Student: The target is a DUF2004 domain-containing protein from Clostridiaceae.

Target sequence: MKSKIIDYLNDNDLDDIKEIKVSEKDVFVLKLNYYFDSLEIEGANSYAKDECEEGEESIEFYEDFILPYLSDSAVDNVEDIVRDVCEELDLEYQLISFDIDVEESEYNTFIIAFYERDKEFDLEDYITEII

Starting minibinder: MSVPEQLDDLIRQIKETKEKLKDPSIGEKERKEAEKRLKELIEKYDKLLDFYENTKAYLQNPKPGEQKALNQ

All structures and binding effects here are predictions from modelled interfaces, not measurements.

The first candidate is Y58S, in the binder's first strand, where the backbone hydrogen-bonds to that of target S97. What happens?

Tutor: Predicted affinity falls sharply, and the model finds no reliable pose. Serine can make the same backbone bond, so the ring may matter for supporting the strand.

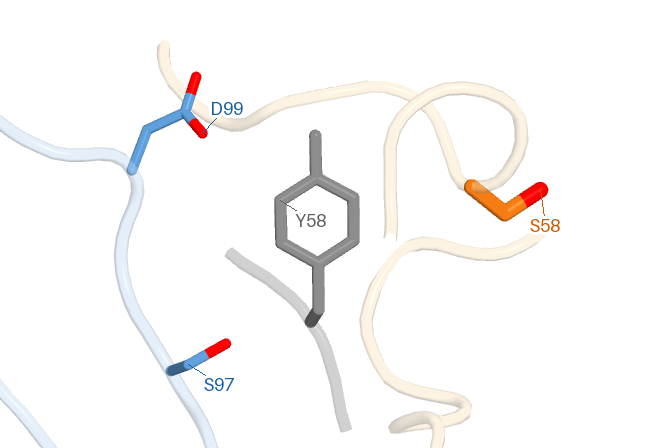
Y58S overlaid on the earlier pose near target S97 and D99, with the old side chain gray, the new one orange and target residues blue. In every panel, a dashed line is a polar contact in that particular model; the discussion ignores those that don't recur across predictions.

Student: What about E53L, in the binder's second helix? The glutamate has no consistent contact with the target.

Tutor: It is far less likely to bind, by the model, and has no convincing placement. The contacts don't explain why.

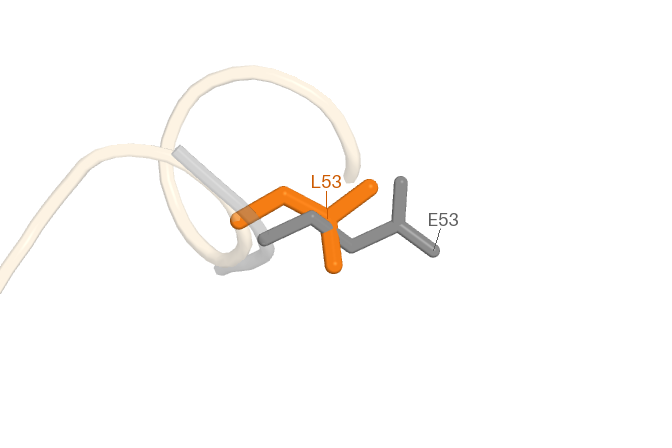
E53L overlaid on the earlier pose, with no target residue close enough to draw.

Student: Next is Q6Y/K44Y/F51I, in the binder's helices. Q6 hydrogen-bonds to the backbone of target E124, K44 rests on T128, and F51 on I127 and I131.

Tutor: The trio is predicted to destabilize the complex greatly, leaving the pose uncertain. Two new rings might crowd the target's helix, but no substitution can be singled out.

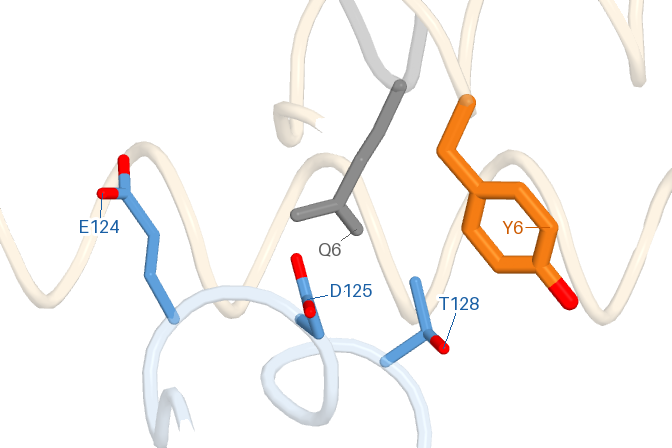
Q6Y overlaid on the earlier pose beside target E124, D125 and T128.

Student: And S2R/T55M/K56N, in the binder's loops? S2 grazes target E124, T55 touches F98, and K56 lies against D99, bonded backbone to backbone.

Tutor: Predicted affinity falls. R2 forms a salt bridge with target E124, M55 meets I96, and N56 hydrogen-bonds to S71 and S97. But the pose shifts, and binder Y58 and Q60 lose their backbone bonds to target S97 and L95. That disrupted strand pairing probably outweighs the gains.

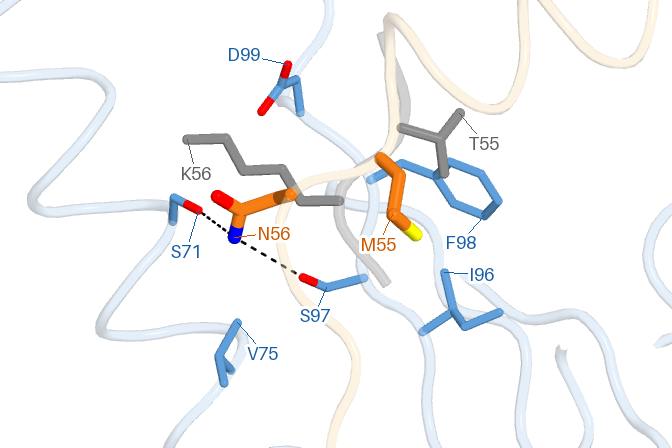
K56N and T55M near target S71, I96, S97, F98 and D99, with the old binder overlaid on the new pose.

Student: Q67N shortens a side chain in the binder's second strand that only brushes target S97. Does that matter?

Tutor: The model makes binding much less likely and settles on no pose. So faint a contact hardly explains it, though asparagine generally suits strands less well than glutamine.

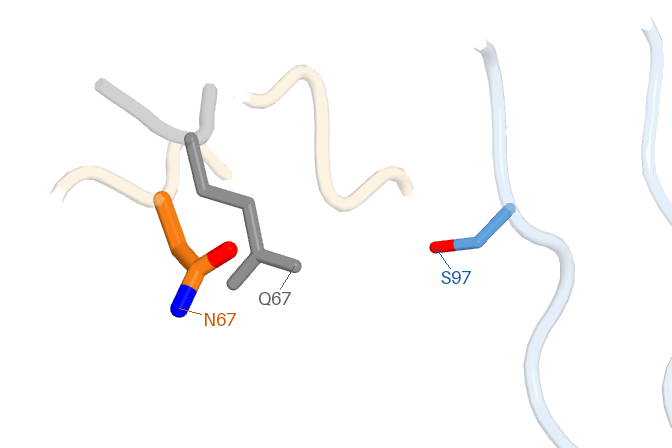
Q67N overlaid on the earlier pose near target S97.

Student: How does P62K fare? This binder proline follows the first strand and sits against target Y93 and Q94.

Tutor: Predicted affinity drops steeply, with no dependable pose. Proline's rigid ring may shape the loop for that surface in a way flexible lysine cannot.

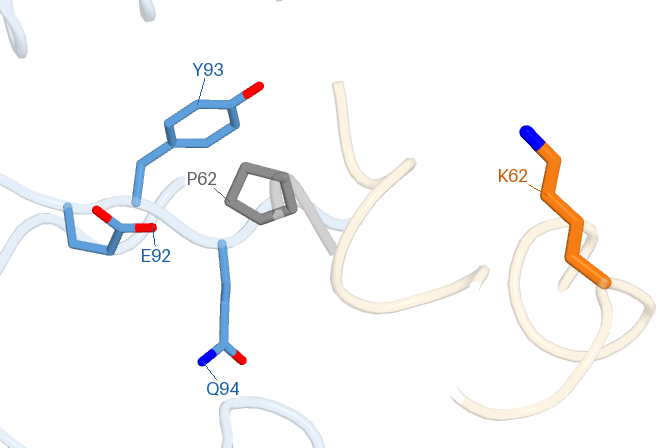
P62K overlaid on the earlier pose beside target E92, Y93 and Q94.

Student: Now K47M, in the binder's second helix. The lysine leans on target I131 and hydrogen-bonds to its backbone.

Tutor: It is predicted to destabilize the complex severely. Methionine still touches I131 but loses the hydrogen bond, while binder N61 replaces P62 against target Y93. I131 ends the target chain as given, so lysine's positive charge may suit its terminal carboxylate.

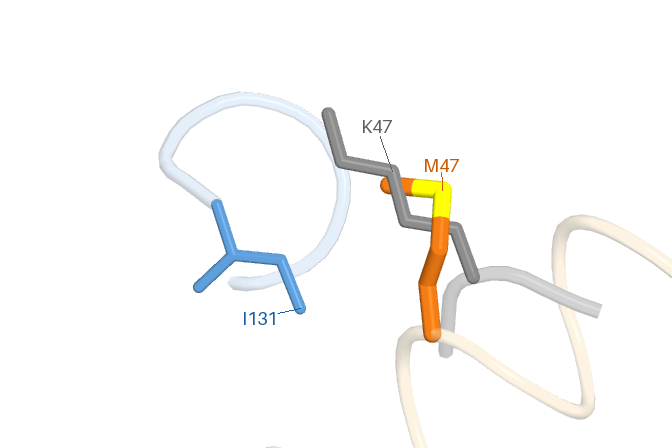
K47M beside target I131.

Student: What of Q6L/K56N/L59T? Binder Q6 and K56 bond to the backbone at target E124 and D99, and L59, in the first strand, contacts L123.

Tutor: This candidate is much less likely to bind, by the model, and cannot be placed with confidence. Leucine lacks glutamine's hydrogen-bonding side chain and threonine offers less hydrophobic surface than leucine, but their effects can't be separated from K56N.

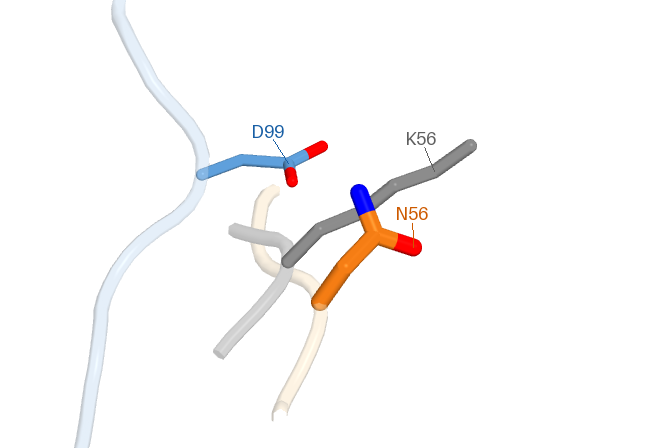
K56N overlaid on the earlier pose beside target D99.

Student: Then Q60I, in the binder's first strand. The glutamine touches target E79 and L95 and pairs with L95's backbone.

Tutor: Predicted affinity rises, making this the running best. Isoleucine keeps the backbone bond and nestles against target V75 and L95. A hydrophobic side chain that favors strands plausibly suits those neighbors better than a polar amide.

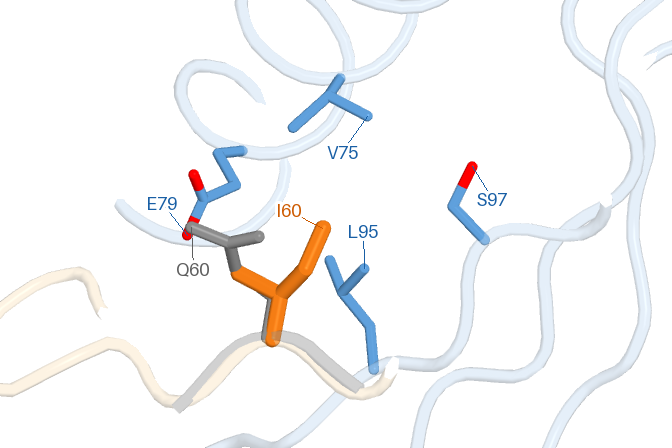
Q60I among target V75, E79, L95 and S97.

Student: Building on Q60I, what does A57W do? That alanine, in the same binder strand, rests on target F98.

Tutor: It brings a large fall in predicted affinity. Tryptophan reaches target I96, F98 and E124, but binder K68 loses its salt bridge to E124, and L70 loses contact with I96 and E124. The bulky ring seems to displace them.

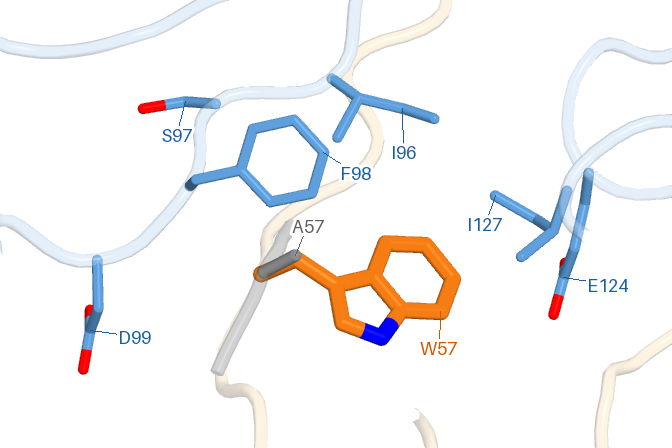
A57W among target I96, F98, E124 and I127.

Student: Consider L48T/Y58H/L59Y. Binder L48 lies on target T128, Y58 pairs with S97, and L59 meets L123.

Tutor: Together they are predicted to destabilize the complex greatly, and no trustworthy pose emerges. Removing tyrosine 58 echoes Y58S, though either leucine substitution could also contribute.

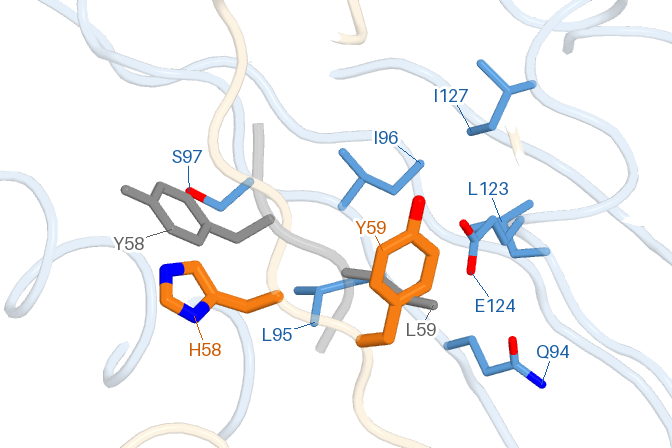
L59Y and Y58H near target I96, S97, L123 and E124.

Student: And S2R/K56S/A57N? Binder S2 skims target E124, K56 lies along D99 with a backbone bond, and A57 touches F98.

Tutor: By the model, binding becomes far less likely. R2 again forms a salt bridge to target E124, and S56 hydrogen-bonds to D99. However, N57 leaves F98 and only grazes S97, and binder I60 loses target V75. Asparagine may fit poorly beside F98, though it isn't tested alone.

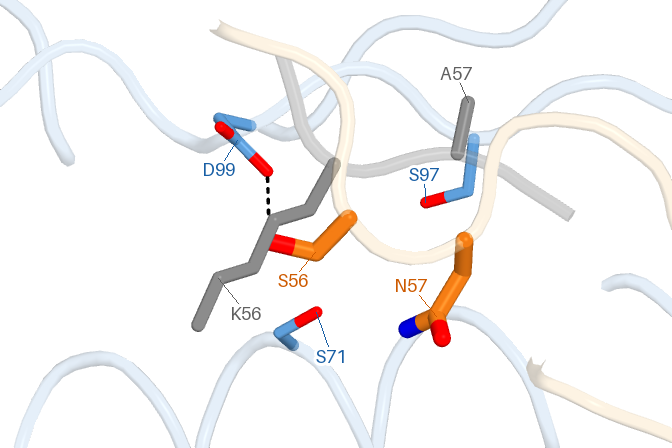
K56S and A57N near target S71, S97 and D99, with the old binder overlaid on the new pose.

Student: Next comes M1P/S25N/P64K, all in binder loops. M1's backbone hydrogen-bonds to target D125, while S25 and P64 have no lasting contact.

Tutor: This set is predicted to stabilize the complex and becomes the running best. P1 rests on target D125, N25 makes no steady contact, and K64 brushes E120. Binder Y58, L59 and K63 gain packing on target S97, I96 and E92, respectively, while I60 loses V75. The strand and following loop may sit better, but no single substitution earns the credit.

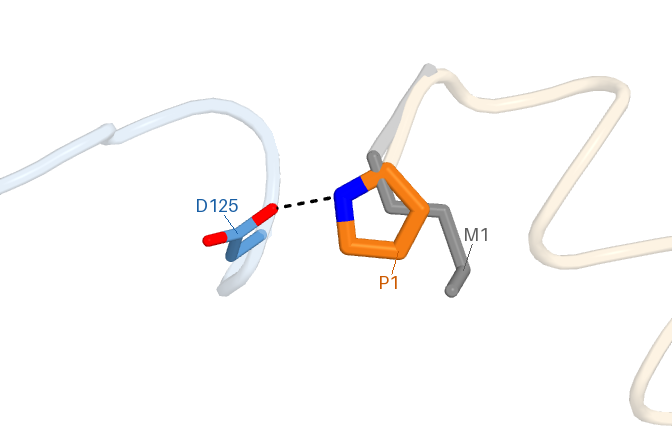
M1P beside target D125.

Student: With those carried forward, what about I60L? Binder I60 now touches target E79 and L95, keeping its backbone bond.

Tutor: Predicted affinity is about unchanged, so the running best stays. Leucine makes the same contacts, suggesting that the exact branching matters little.

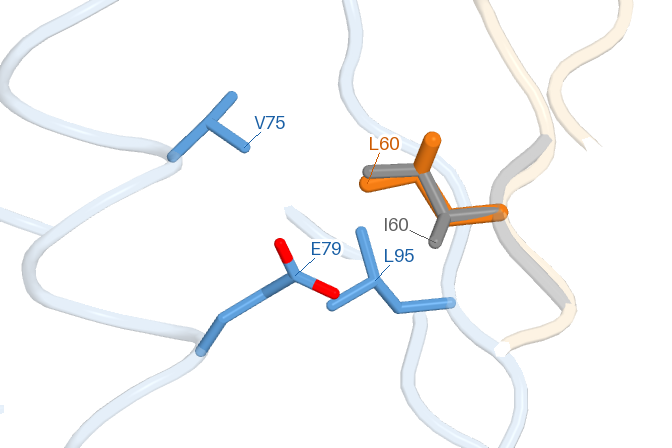
I60L near target V75, E79 and L95.

Student: How about S2T/V3L/F51V? Binder S2 grazes target E124, V3's backbone hydrogen-bonds to it, and F51 covers I127 and I131.

Tutor: The candidate is less likely to bind, by the model. T2 changes little, L3 adds packing on target E124 and I127, and V51 retains both isoleucines. Binder K47 moves from target I131 to T128, and L70 loses E124. Valine may underfill the ring's space, although the substitutions aren't separated.

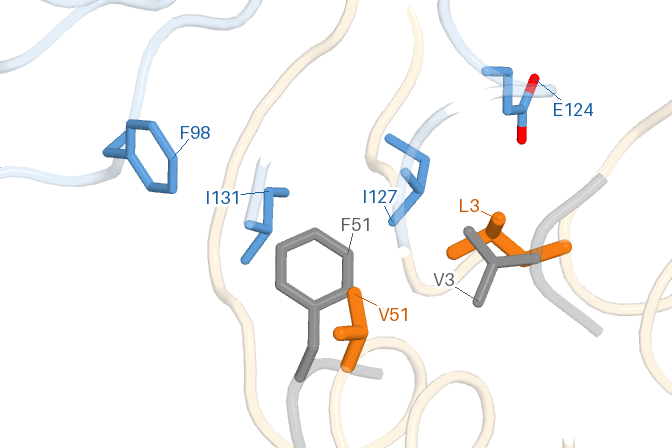
F51V and V3L near target F98, E124, I127 and I131.

Student: What does L48A do, where the binder's second helix meets target T128?

Tutor: Predicted affinity falls. Alanine scarcely reaches target T128 and I131. Binder V3 and Q6 pick up contacts along that target helix, but these apparently cannot replace leucine's hydrophobic bulk.

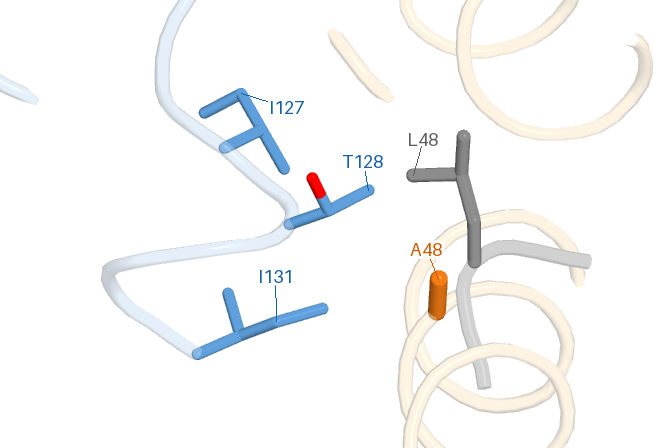
L48A near target I127, T128 and I131.

Student: And F51Y/K56R/L70A? Binder F51 lies on target I127 and I131, K56 pairs with D99, and L70, near the binder's end, touches I96 and E124.

Tutor: The combination is predicted to destabilize the complex substantially. Y51 and R56 keep their predecessors' contacts, whereas A70 loses its hold on the target. Lost leucine packing is the likeliest cause, though tyrosine's hydroxyl or arginine could also cost something.

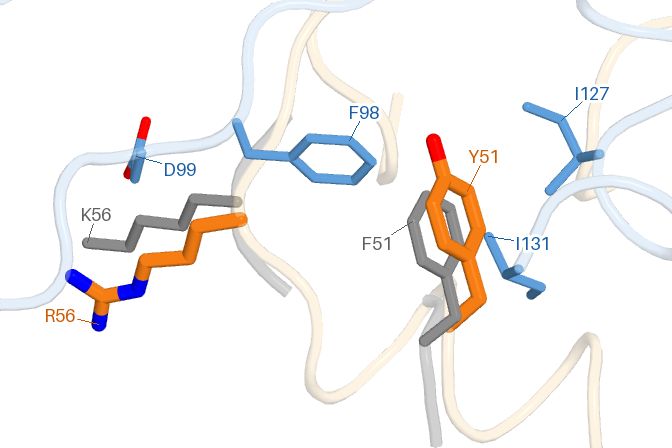
F51Y and K56R near target F98, D99, I127 and I131.

Student: What happens with I60V, trimming the binder side chain that touches target E79 and L95?

Tutor: Binding is about equally likely, by the model, and the running best stands. Valine keeps the packing and backbone bond with L95 but loses E79, and binder L59 loses target I96. Hydrophobic contact with L95 seems to be what counts at position 60.

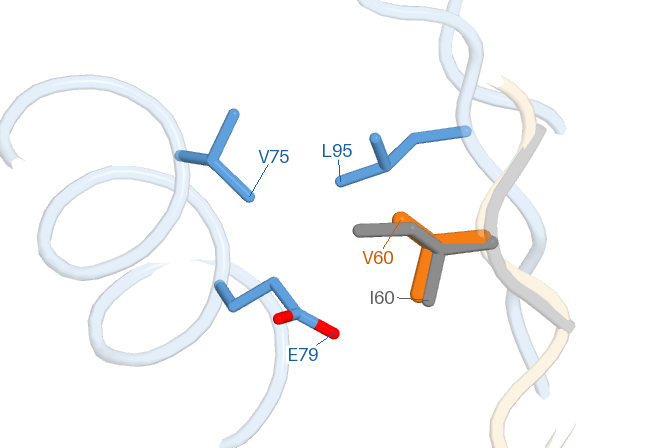
I60V near target V75, E79 and L95.

Student: Which design is best overall?

Tutor: The one carrying M1P/S25N/Q60I/P64K. It is far more likely to bind than the start, by the model, and its predicted interface is confident.

Final sequence: PSVPEQLDDLIRQIKETKEKLKDPNIGEKERKEAEKRLKELIEKYDKLLDFYENTKAYLINPKKGEQKALNQ

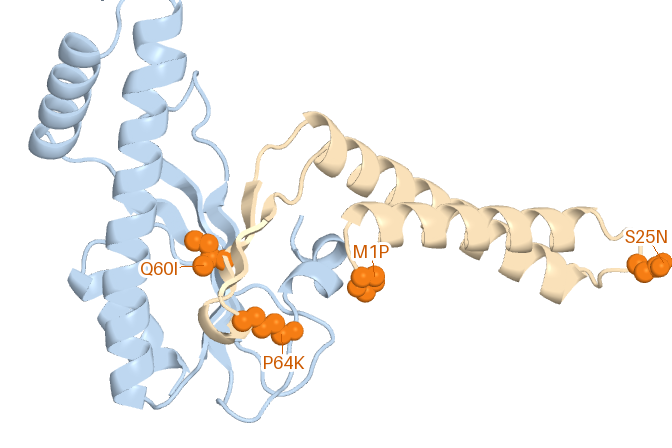
The final complex, with the target pale blue, the binder pale orange and side chains that differ from the start as orange spheres.

Student: So what does this target want from a binder?

Tutor: The predictions favor strand pairing, with binder positions 56, 58 and 60 bonded to the backbone of target D99, S97 and L95. Position 60 prefers a hydrophobic side chain, with isoleucine, leucine and valine about equal. Nearby, they favor small alanine at 57, tyrosine at 58 and proline at 62.

Along the target's final helix, they favor binder L48 against T128 and K47 bonding to I131. Less directly, they support hydrophobic binder residues F51 on I127 and I131, L59 on I96 and L123, and L70 on I96, with K68's positive charge beside target E124.

They argue against bulk at binder 57, shrinking 48, replacing lysine 47 with methionine, and gaining side-chain contacts at the expense of strand pairing. Even binder E53 and Q67, with little or no target contact, are predicted to tolerate their tested substitutions poorly.